# Designing a minibinder against a PepSY-like protein

The target is a putative beta-lactamase-inhibitor-like, PepSY-like domain-containing protein from Chitinophagaceae.

Target sequence: MKYVFSFVLSFIVVSFSAKAQQLFSVPDIVKQTFDKQYPDAQDLKWTNGLDNHAVRFTLGERKLKANYAPKGDWISTEEQVKMETLPEVVQEGFKNSKYKDWAVKDVVAVTKPRENANEYFIIVQKSAINKKKLVFDVKGRLYEELISL

Starting binder, 93 residues: MDISFYRREIRRLRRVRSSREIQRVLNAIVNRRIENRERREERPGEGEREELINLGILLLIVVTERYRNGEISQQEYLEFLGLIILFFILINL

A model of the two together, with the target as the first chain:
Amino acid sequence: MKYVFSFVLSFIVVSFSAKAQQLFSVPDIVKQTFDKQYPDAQDLKWTNGLDNHAVRFTLGERKLKANYAPKGDWISTEEQVKMETLPEVVQEGFKNSKYKDWAVKDVVAVTKPRENANEYFIIVQKSAINKKKLVFDVKGRLYEELISL
Amino acid sequence: MDISFYRREIRRLRRVRSSREIQRVLNAIVNRRIENRERREERPGEGEREELINLGILLLIVVTERYRNGEISQQEYLEFLGLIILFFILINL
Repeated sequence: MKYVFSFVLSFIVVSFSAKAQQLFSVPDIVKQTFDKQYPDAQDLKWTNGLDNHAVRFTLGERKLKANYAPKGDWISTEEQVKMETLPEVVQEGFKNSKYKDWAVKDVVAVTKPRENANEYFIIVQKSAINKKKLVFDVKGRLYEELISL
Repeated sequence: MDISFYRREIRRLRRVRSSREIQRVLNAIVNRRIENRERREERPGEGEREELINLGILLLIVVTERYRNGEISQQEYLEFLGLIILFFILINL
């Protein structure tokens, strides 16, 4: 068993080394789009990949993460929020789900270019090994249940 | 019997190359291990554990190759690696 963990860690390190330099540049068009969208943003922290660029930032007390395509198109913005701020239909969707009694660990509102594609994440946990990201649509329907790490 | 479930799910990745199918397969096999653990089912035997480890290694190879080919994003790749690591941990528990 211990050799499996060592192999997995070594495999991950080798794979990431080949990509490390690409992670540090943000295209100017992405920065420009972000600056126009969020001119008052503070505490910027960029996470850059080959196929998307994300930036975590604050607007006062609000904690947000915006995602952009390499060509600068805005994909989505995630905001940490409280359950009480979610649309009533989403709150009812959660209360009617099999997860209603799981511990709520985080709540995220996801804004997209088309408002009807907006999403709401509710992170719930039953045990140390069983944590889920629940994905709700604007009508309060739970349509995706993903393992959360 | 548990092994046939895992083989069947992982075999689906040979036919469908989308990142959504990878996510579905990884969620399925990891959830199965979580549920087995929560129901306090017996640990897999030595032969079963070795086969599960081999399947996990196969998943690691497939996911990494899909990433190197540009078929999945870096963010997706990191998420899938996390699920594979959790799978290995749950085999050991």

The site on the target includes a largely hydrophobic N-terminal helix (Val4, Val8, Phe11, Ile12, Phe16), a turn from Gly49 to Asn52, a segment from Lys126 to Lys132, and a C-terminal stretch from Glu144 to Leu149. The binder meets it with helices 2, 3 and 4.

All structures and effects on binding here are computed, not measured. Each mutant is built from and compared with the incumbent, the best design so far.

## 1. Mutant N27D, Q74R, L90E

Binder Asn27, in helix 2, packs against target Leu146 and Ile147 and hydrogen-bonds to the Ile147 backbone. In helix 4, Gln74 grazes the target's turn and Leu90 grazes its Ile129.

For this mutant, predicted binding strength shrinks sharply, and it is discarded. No reliable pose emerges. Aspartate lacks asparagine's side-chain hydrogen-bond donor, a plausible cause, but any of the three new charges could contribute.

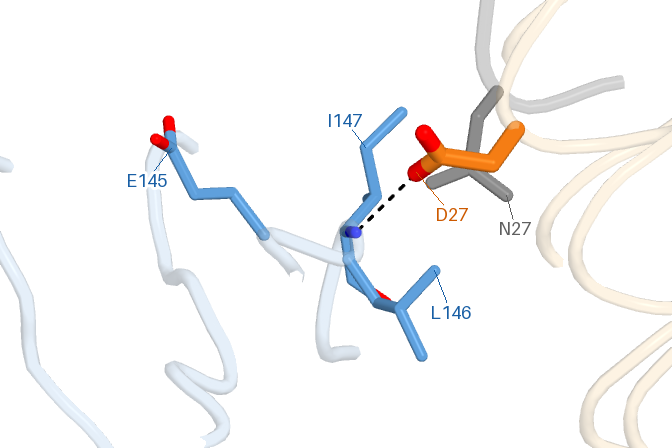
N27D beside target Glu145, Leu146 and Ile147, with the old side chain gray, the new one orange and the target's residues blue. In every panel, a dashed line is a polar contact in that particular model; the text follows the consensus of the predictions, so the two can differ.

## 2. Mutant Q74Y, L86Y

Both positions lie in binder helix 4. Gln74 only brushes the target's turn, and Leu86 only brushes target Ile147 and Leu149.

The predicted hold on the target is tighter, and this mutant becomes the incumbent. Tyr74 packs against target Lys19 and Leu50, while Tyr86 packs against target Leu149 and hydrogen-bonds to the Ile129 backbone. The larger rings seem to bridge gaps, though neither change is tested alone.

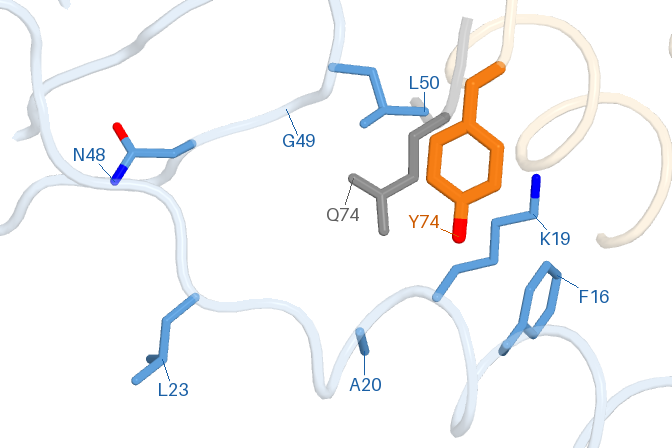
Q74Y among target Phe16, Lys19, Gly49 and Leu50.

## 3. Mutant N27Q

This change keeps the amide but lengthens binder Asn27, which rests on target Leu146 and Ile147 and bonds to the latter's backbone.

When it is introduced, predicted binding is left essentially unchanged, so the incumbent stays. Gln27 makes the same contacts, suggesting that a longer amide fits in this setting. Nearby, binder Gln23 loses target Leu146, and binder Arg24 loses a salt bridge to target Glu144.

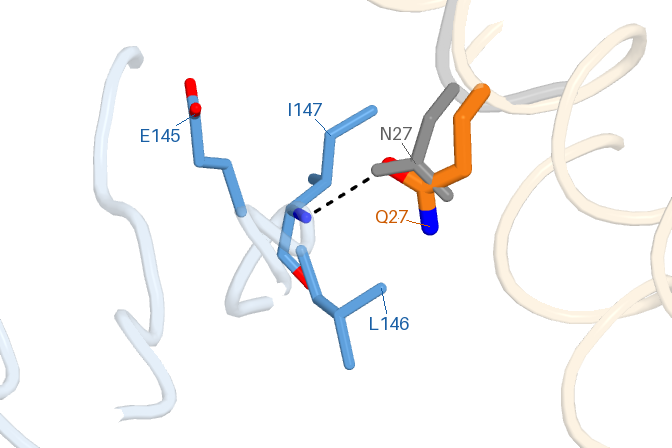
N27Q next to target Glu145, Leu146 and Ile147.

## 4. Mutant Q23M, I53V, L81E

In the incumbent, Gln23 (helix 2) lies against target Leu146, Ile53 (helix 3) skims target Val4, and Leu81 (helix 4) has no lasting target contact.

Predicted binding strength persists at about the same level, and the changes are not kept. Met23 hardly reaches target Leu146, while Val53 and Glu81 make no consistent contact. These positions probably contribute little in this design.

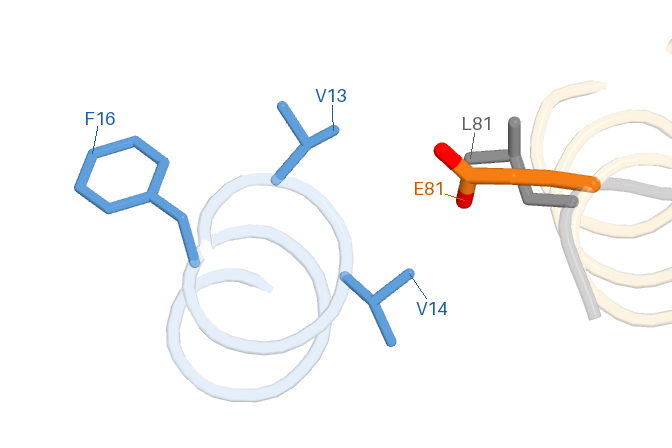
L81E with target Val13, Val14 and Phe16.

## 5. Mutant I34G, Y86W

Binder Ile34, in helix 2, packs against target Ile129, Asn130 and Ile147. Binder Tyr86 bonds to the target's Ile129 backbone and touches Leu149.

The modelled hold is far looser, with no dependable pose, and the incumbent stands. Glycine removes a packing side chain and tends to destabilize helices, while tryptophan trades tyrosine's hydroxyl for more bulk. Either could be responsible.

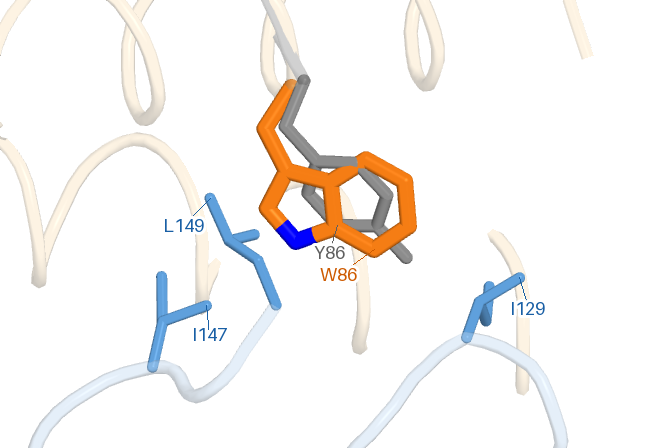
Y86W overlaid on the incumbent's pose, near target Ile129, Ile147 and Leu149.

## 6. Mutant L83W

Leu83, in binder helix 4, packs against target Ile147.

With tryptophan in its place, predicted binding is improved, giving a new incumbent. Trp83 spreads across target Leu146, Ile147 and Leu149 and hydrogen-bonds to the Ile147 backbone. Here the credit belongs to a single change. Indole probably suits the spot because it offers a broad face to hydrophobic side chains and an NH to the backbone. Binder Gln23 also gains a hydrogen bond to target Glu144.

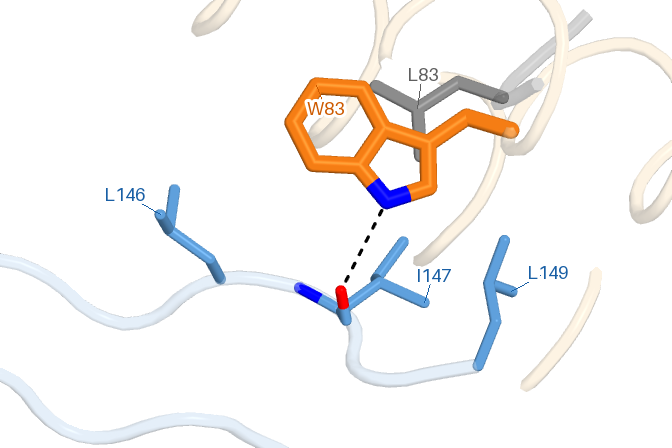
L83W against target Leu146, Ile147 and Leu149.

## 7. Mutant N27Q, S73T, E79Y

Binder Asn27 holds target Leu146 and Ile147. Ser73, in the loop before helix 4, skims target Asp51, and Glu79, within that helix, has no stable target contact.

For this mutant, the expected strength of binding shrinks, and it is set aside. The pose shifts: Tyr79 reaches target Gly49 and Leu50, Thr73 makes no lasting contact, and Gln27 keeps its backbone bond but loses target Leu146, as does binder Gln23. The new contacts at the turn apparently fail to repay the losses elsewhere.

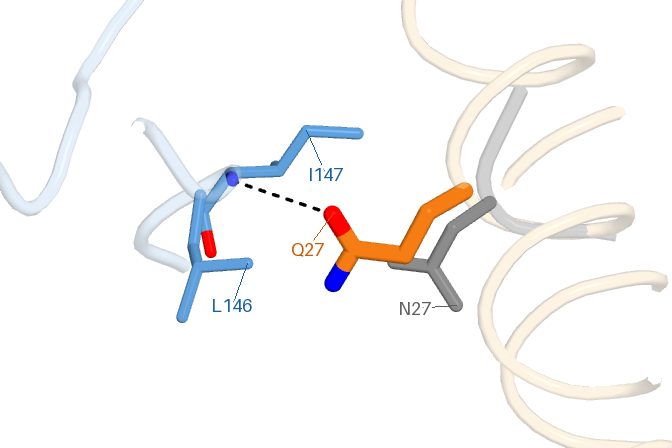
N27Q near target Leu146 and Ile147, with the incumbent overlaid on the mutant's pose.

## 8. Mutant S73T, Q75T, W83L

Binder Ser73 brushes target Asp51, Gln75 in helix 4 hydrogen-bonds to target Asn52, and Trp83 covers the target's C-terminal stretch.

The predicted hold is neither tighter nor looser, so Trp83 and the rest of the incumbent remain. Leu83 retains only the packing on target Ile147, but Thr73 bonds to target Asp51, and Thr75 to both Asp51 and Asn52. Gains at the turn may offset the loss of the indole.

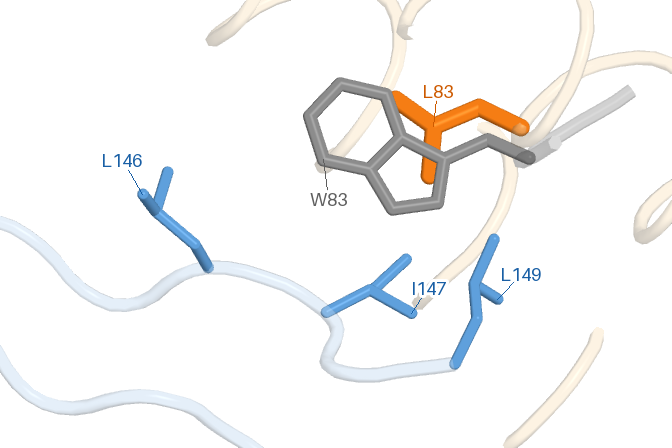
W83L beside target Leu146, Ile147 and Leu149.

## 9. Mutant I34F, E38R, Y74L

Binder Ile34 sits against target Ile129, Asn130 and Ile147. Glu38, a helical turn later, forms a salt bridge with target Lys126 and hydrogen bonds with Ser127 and Asn130. Binder Tyr74 now rests on target Phe16 and Leu50.

When these changes are introduced, predicted binding is greatly weakened, and they are dropped. No trustworthy pose is found. Arg38 would put a positive charge beside the target's lysine, Phe34 may be too bulky, and Leu74 gives up the ring; their effects cannot be separated.

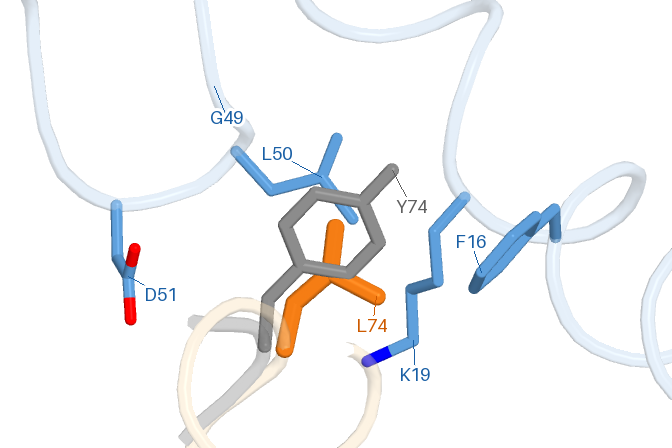
Y74L overlaid on the incumbent's pose, among target Phe16, Lys19, Leu50 and Asp51.

## 10. Mutant N27Q

The change from mutant 3 returns, now in a binder carrying Trp83. Asn27 still contacts target Leu146 and Ile147, including the Ile147 backbone.

Predicted binding strength falls steeply, no reliable pose emerges, and Asn27 stays. Binder residues 27 and 83 both bond to the same target residue, so the longer glutamine may crowd the indole. This is uncertain, since mutant 7 has both and still finds a shifted pose. A change tolerated in one background need not be tolerated in another.

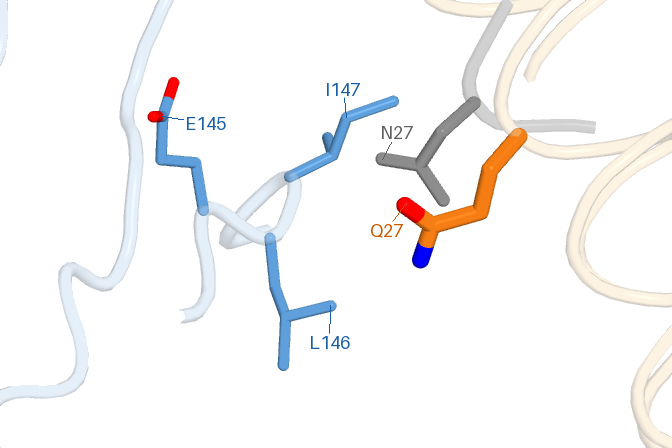
N27Q alongside target Glu145, Leu146 and Ile147.

## 11. Mutant T64N, E79Y

Thr64, in binder helix 3, leans on target Phe11. Binder Glu79 has no regular partner on the target.

The computed hold is much looser, and the incumbent is retained. There is no dependable pose to inspect. Asparagine lacks threonine's methyl group and may suit the aromatic ring less well, but Tyr79, also present in mutant 7, is a suspect too.

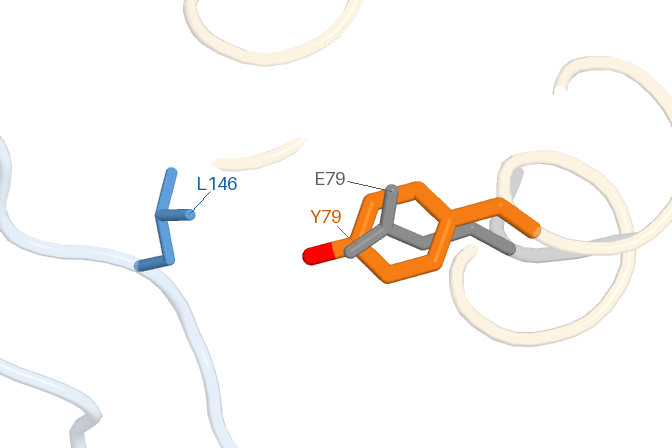
E79Y overlaid on the incumbent's pose, with target Leu146.

## 12. Mutant L60T, T64N, Q75S

Binder Leu60 and Thr64, on successive turns of helix 3, both pack against target Phe11. Binder Gln75 bonds to target Asn52.

With these changes, predicted binding is severely weakened, and none is kept. The pose moves, and Ser75 loses target Asn52. Thr60 and Asn64 still touch target Phe11, though probably as poorer partners, being more polar. Contact alone does not guarantee a good chemical match.

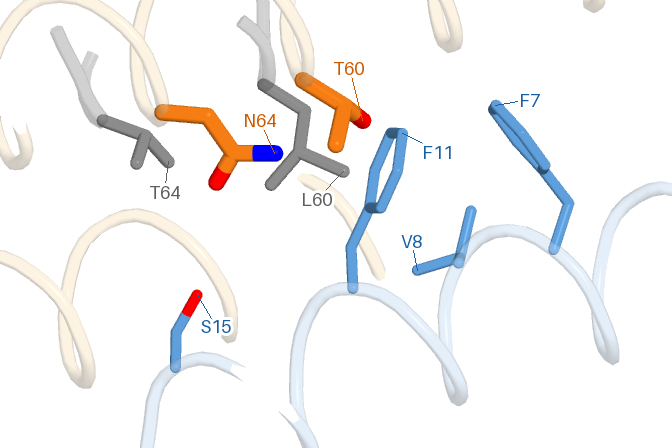
L60T and T64N near target Phe7, Val8, Phe11 and Ser15.

## 13. Mutant I53V, T64S, Y77F

Binder Ile53 touches target Val4, and Thr64 touches target Phe11. Tyr77, in helix 4, bonds to target Ser15 and packs against Phe16.

For this mutant, expected binding strength shrinks drastically, leaving the incumbent in place. The pose shifts, and none of the new residues keeps a stable target contact. Each change trims a methyl or hydroxyl facing the target's helix. Val53 was tolerated in mutant 4, which casts more suspicion on the other two, although the background differs.

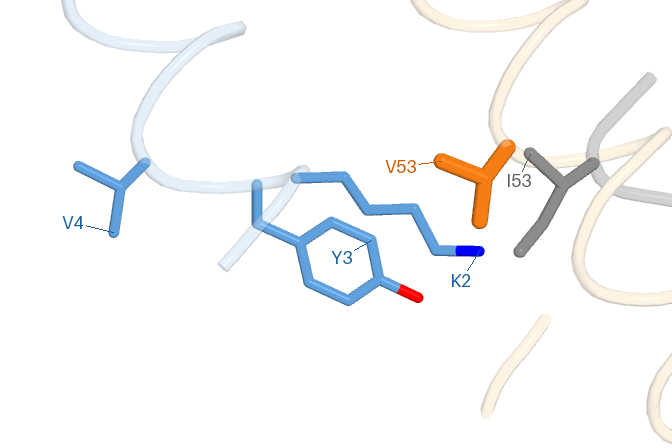
I53V with target Lys2, Tyr3 and Val4.

## 14. Mutant R37L, Q75T, I89Y

Arg37, in binder helix 2, grazes target Ile129. In helix 4, Gln75 bonds to target Asn52, and Ile89 has no persistent target contact.

The predicted hold is tighter, and all three changes pass into the new incumbent. Leu37 packs against target Ile129, a natural hydrophobic pairing. Thr75 bonds to target Asp51 and Asn52, as in mutant 8, while Tyr89 makes no lasting contact. The first two are the likelier contributors, but neither is isolated.

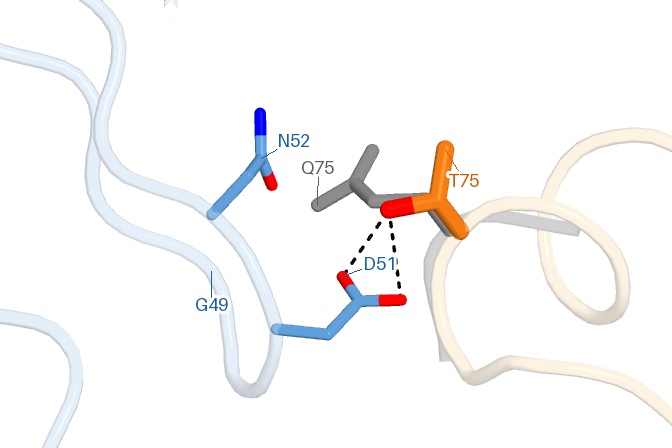
Q75T beside target Gly49, Asp51 and Asn52.

## 15. Mutant N27D, E50Q, L90Q

Binder Asn27 bonds to the target's Ile147 backbone, Glu50 in helix 3 skims target Met1, and Leu90 now packs against target Ile129.

When these changes are introduced, predicted binding is greatly weakened, with no credible pose, and the incumbent stands. Like mutant 1, this one removes the donor at binder position 27 and makes position 90 polar. Either or both may explain the shared result.

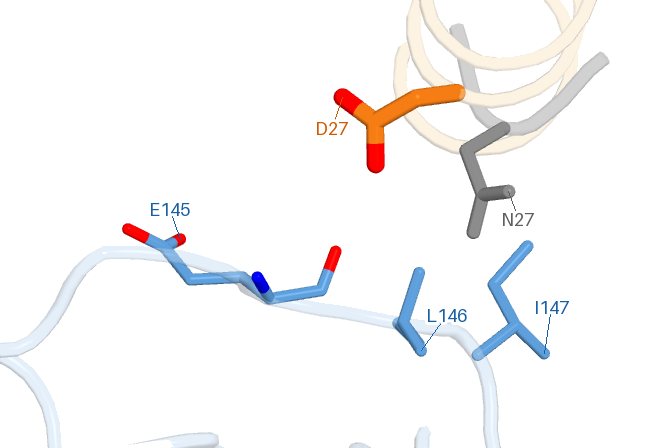
N27D next to target Glu145, Leu146 and Ile147.

## 16. Mutant I85W

Ile85, in binder helix 4, rests on target Ile12.

For the I85W mutant, predicted binding strength persists, and the change is not adopted. Trp85 packs against target Leu9 instead, and binder Phe88 gains target Phe5. The larger side chain seems merely to exchange one hydrophobic contact for another.

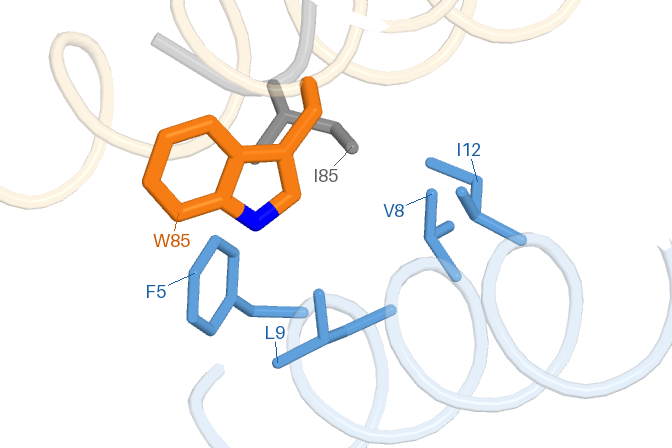
I85W among target Phe5, Val8, Leu9 and Ile12.

## What this target wants

The best design is mutant 14, which carries R37L, Q74Y, Q75T, L83W, L86Y and I89Y. Its predicted binding is far better than that of the start, and its interface is modelled with confidence.

Final binder: MDISFYRREIRRLRRVRSSREIQRVLNAIVNRRIENLERREERPGEGEREELINLGILLLIVVTERYRNGEISYTEYLEFLGWIIYFFYLINL

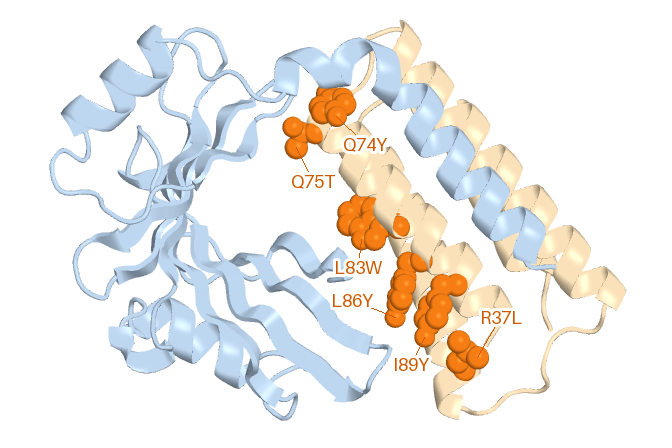
The whole final complex, with the target pale blue, the binder pale orange and side chains that differ from the start as orange spheres.

At the target's C-terminal stretch, the predictions favor hydrophobic packing combined with backbone hydrogen bonds. Binder Trp83 has the clearest support, with the short amide of Asn27 beside it. Tyr86 links this stretch to target Ile129, around which binder Ile34, Leu37 and Leu90 supply aliphatic packing. Binder Glu38 complements target Lys126.

At the target's turn, the predictions favor an aromatic ring at binder position 74 and a threonine at 75 that bonds to target Asp51 and Asn52. Along the target's helix, they favor keeping binder Leu60 and Thr64 against Phe11, and Tyr77 nearby. Extra bulk at binder position 85 brings no predicted gain.

The predictions argue against glutamine at binder position 27 once Trp83 is present. On weaker evidence, because these changes came in groups, they also disfavor aspartate at 27, glycine or phenylalanine at 34, a positive charge at 38, asparagine or serine at 64, tyrosine at 79 and polar residues at 90.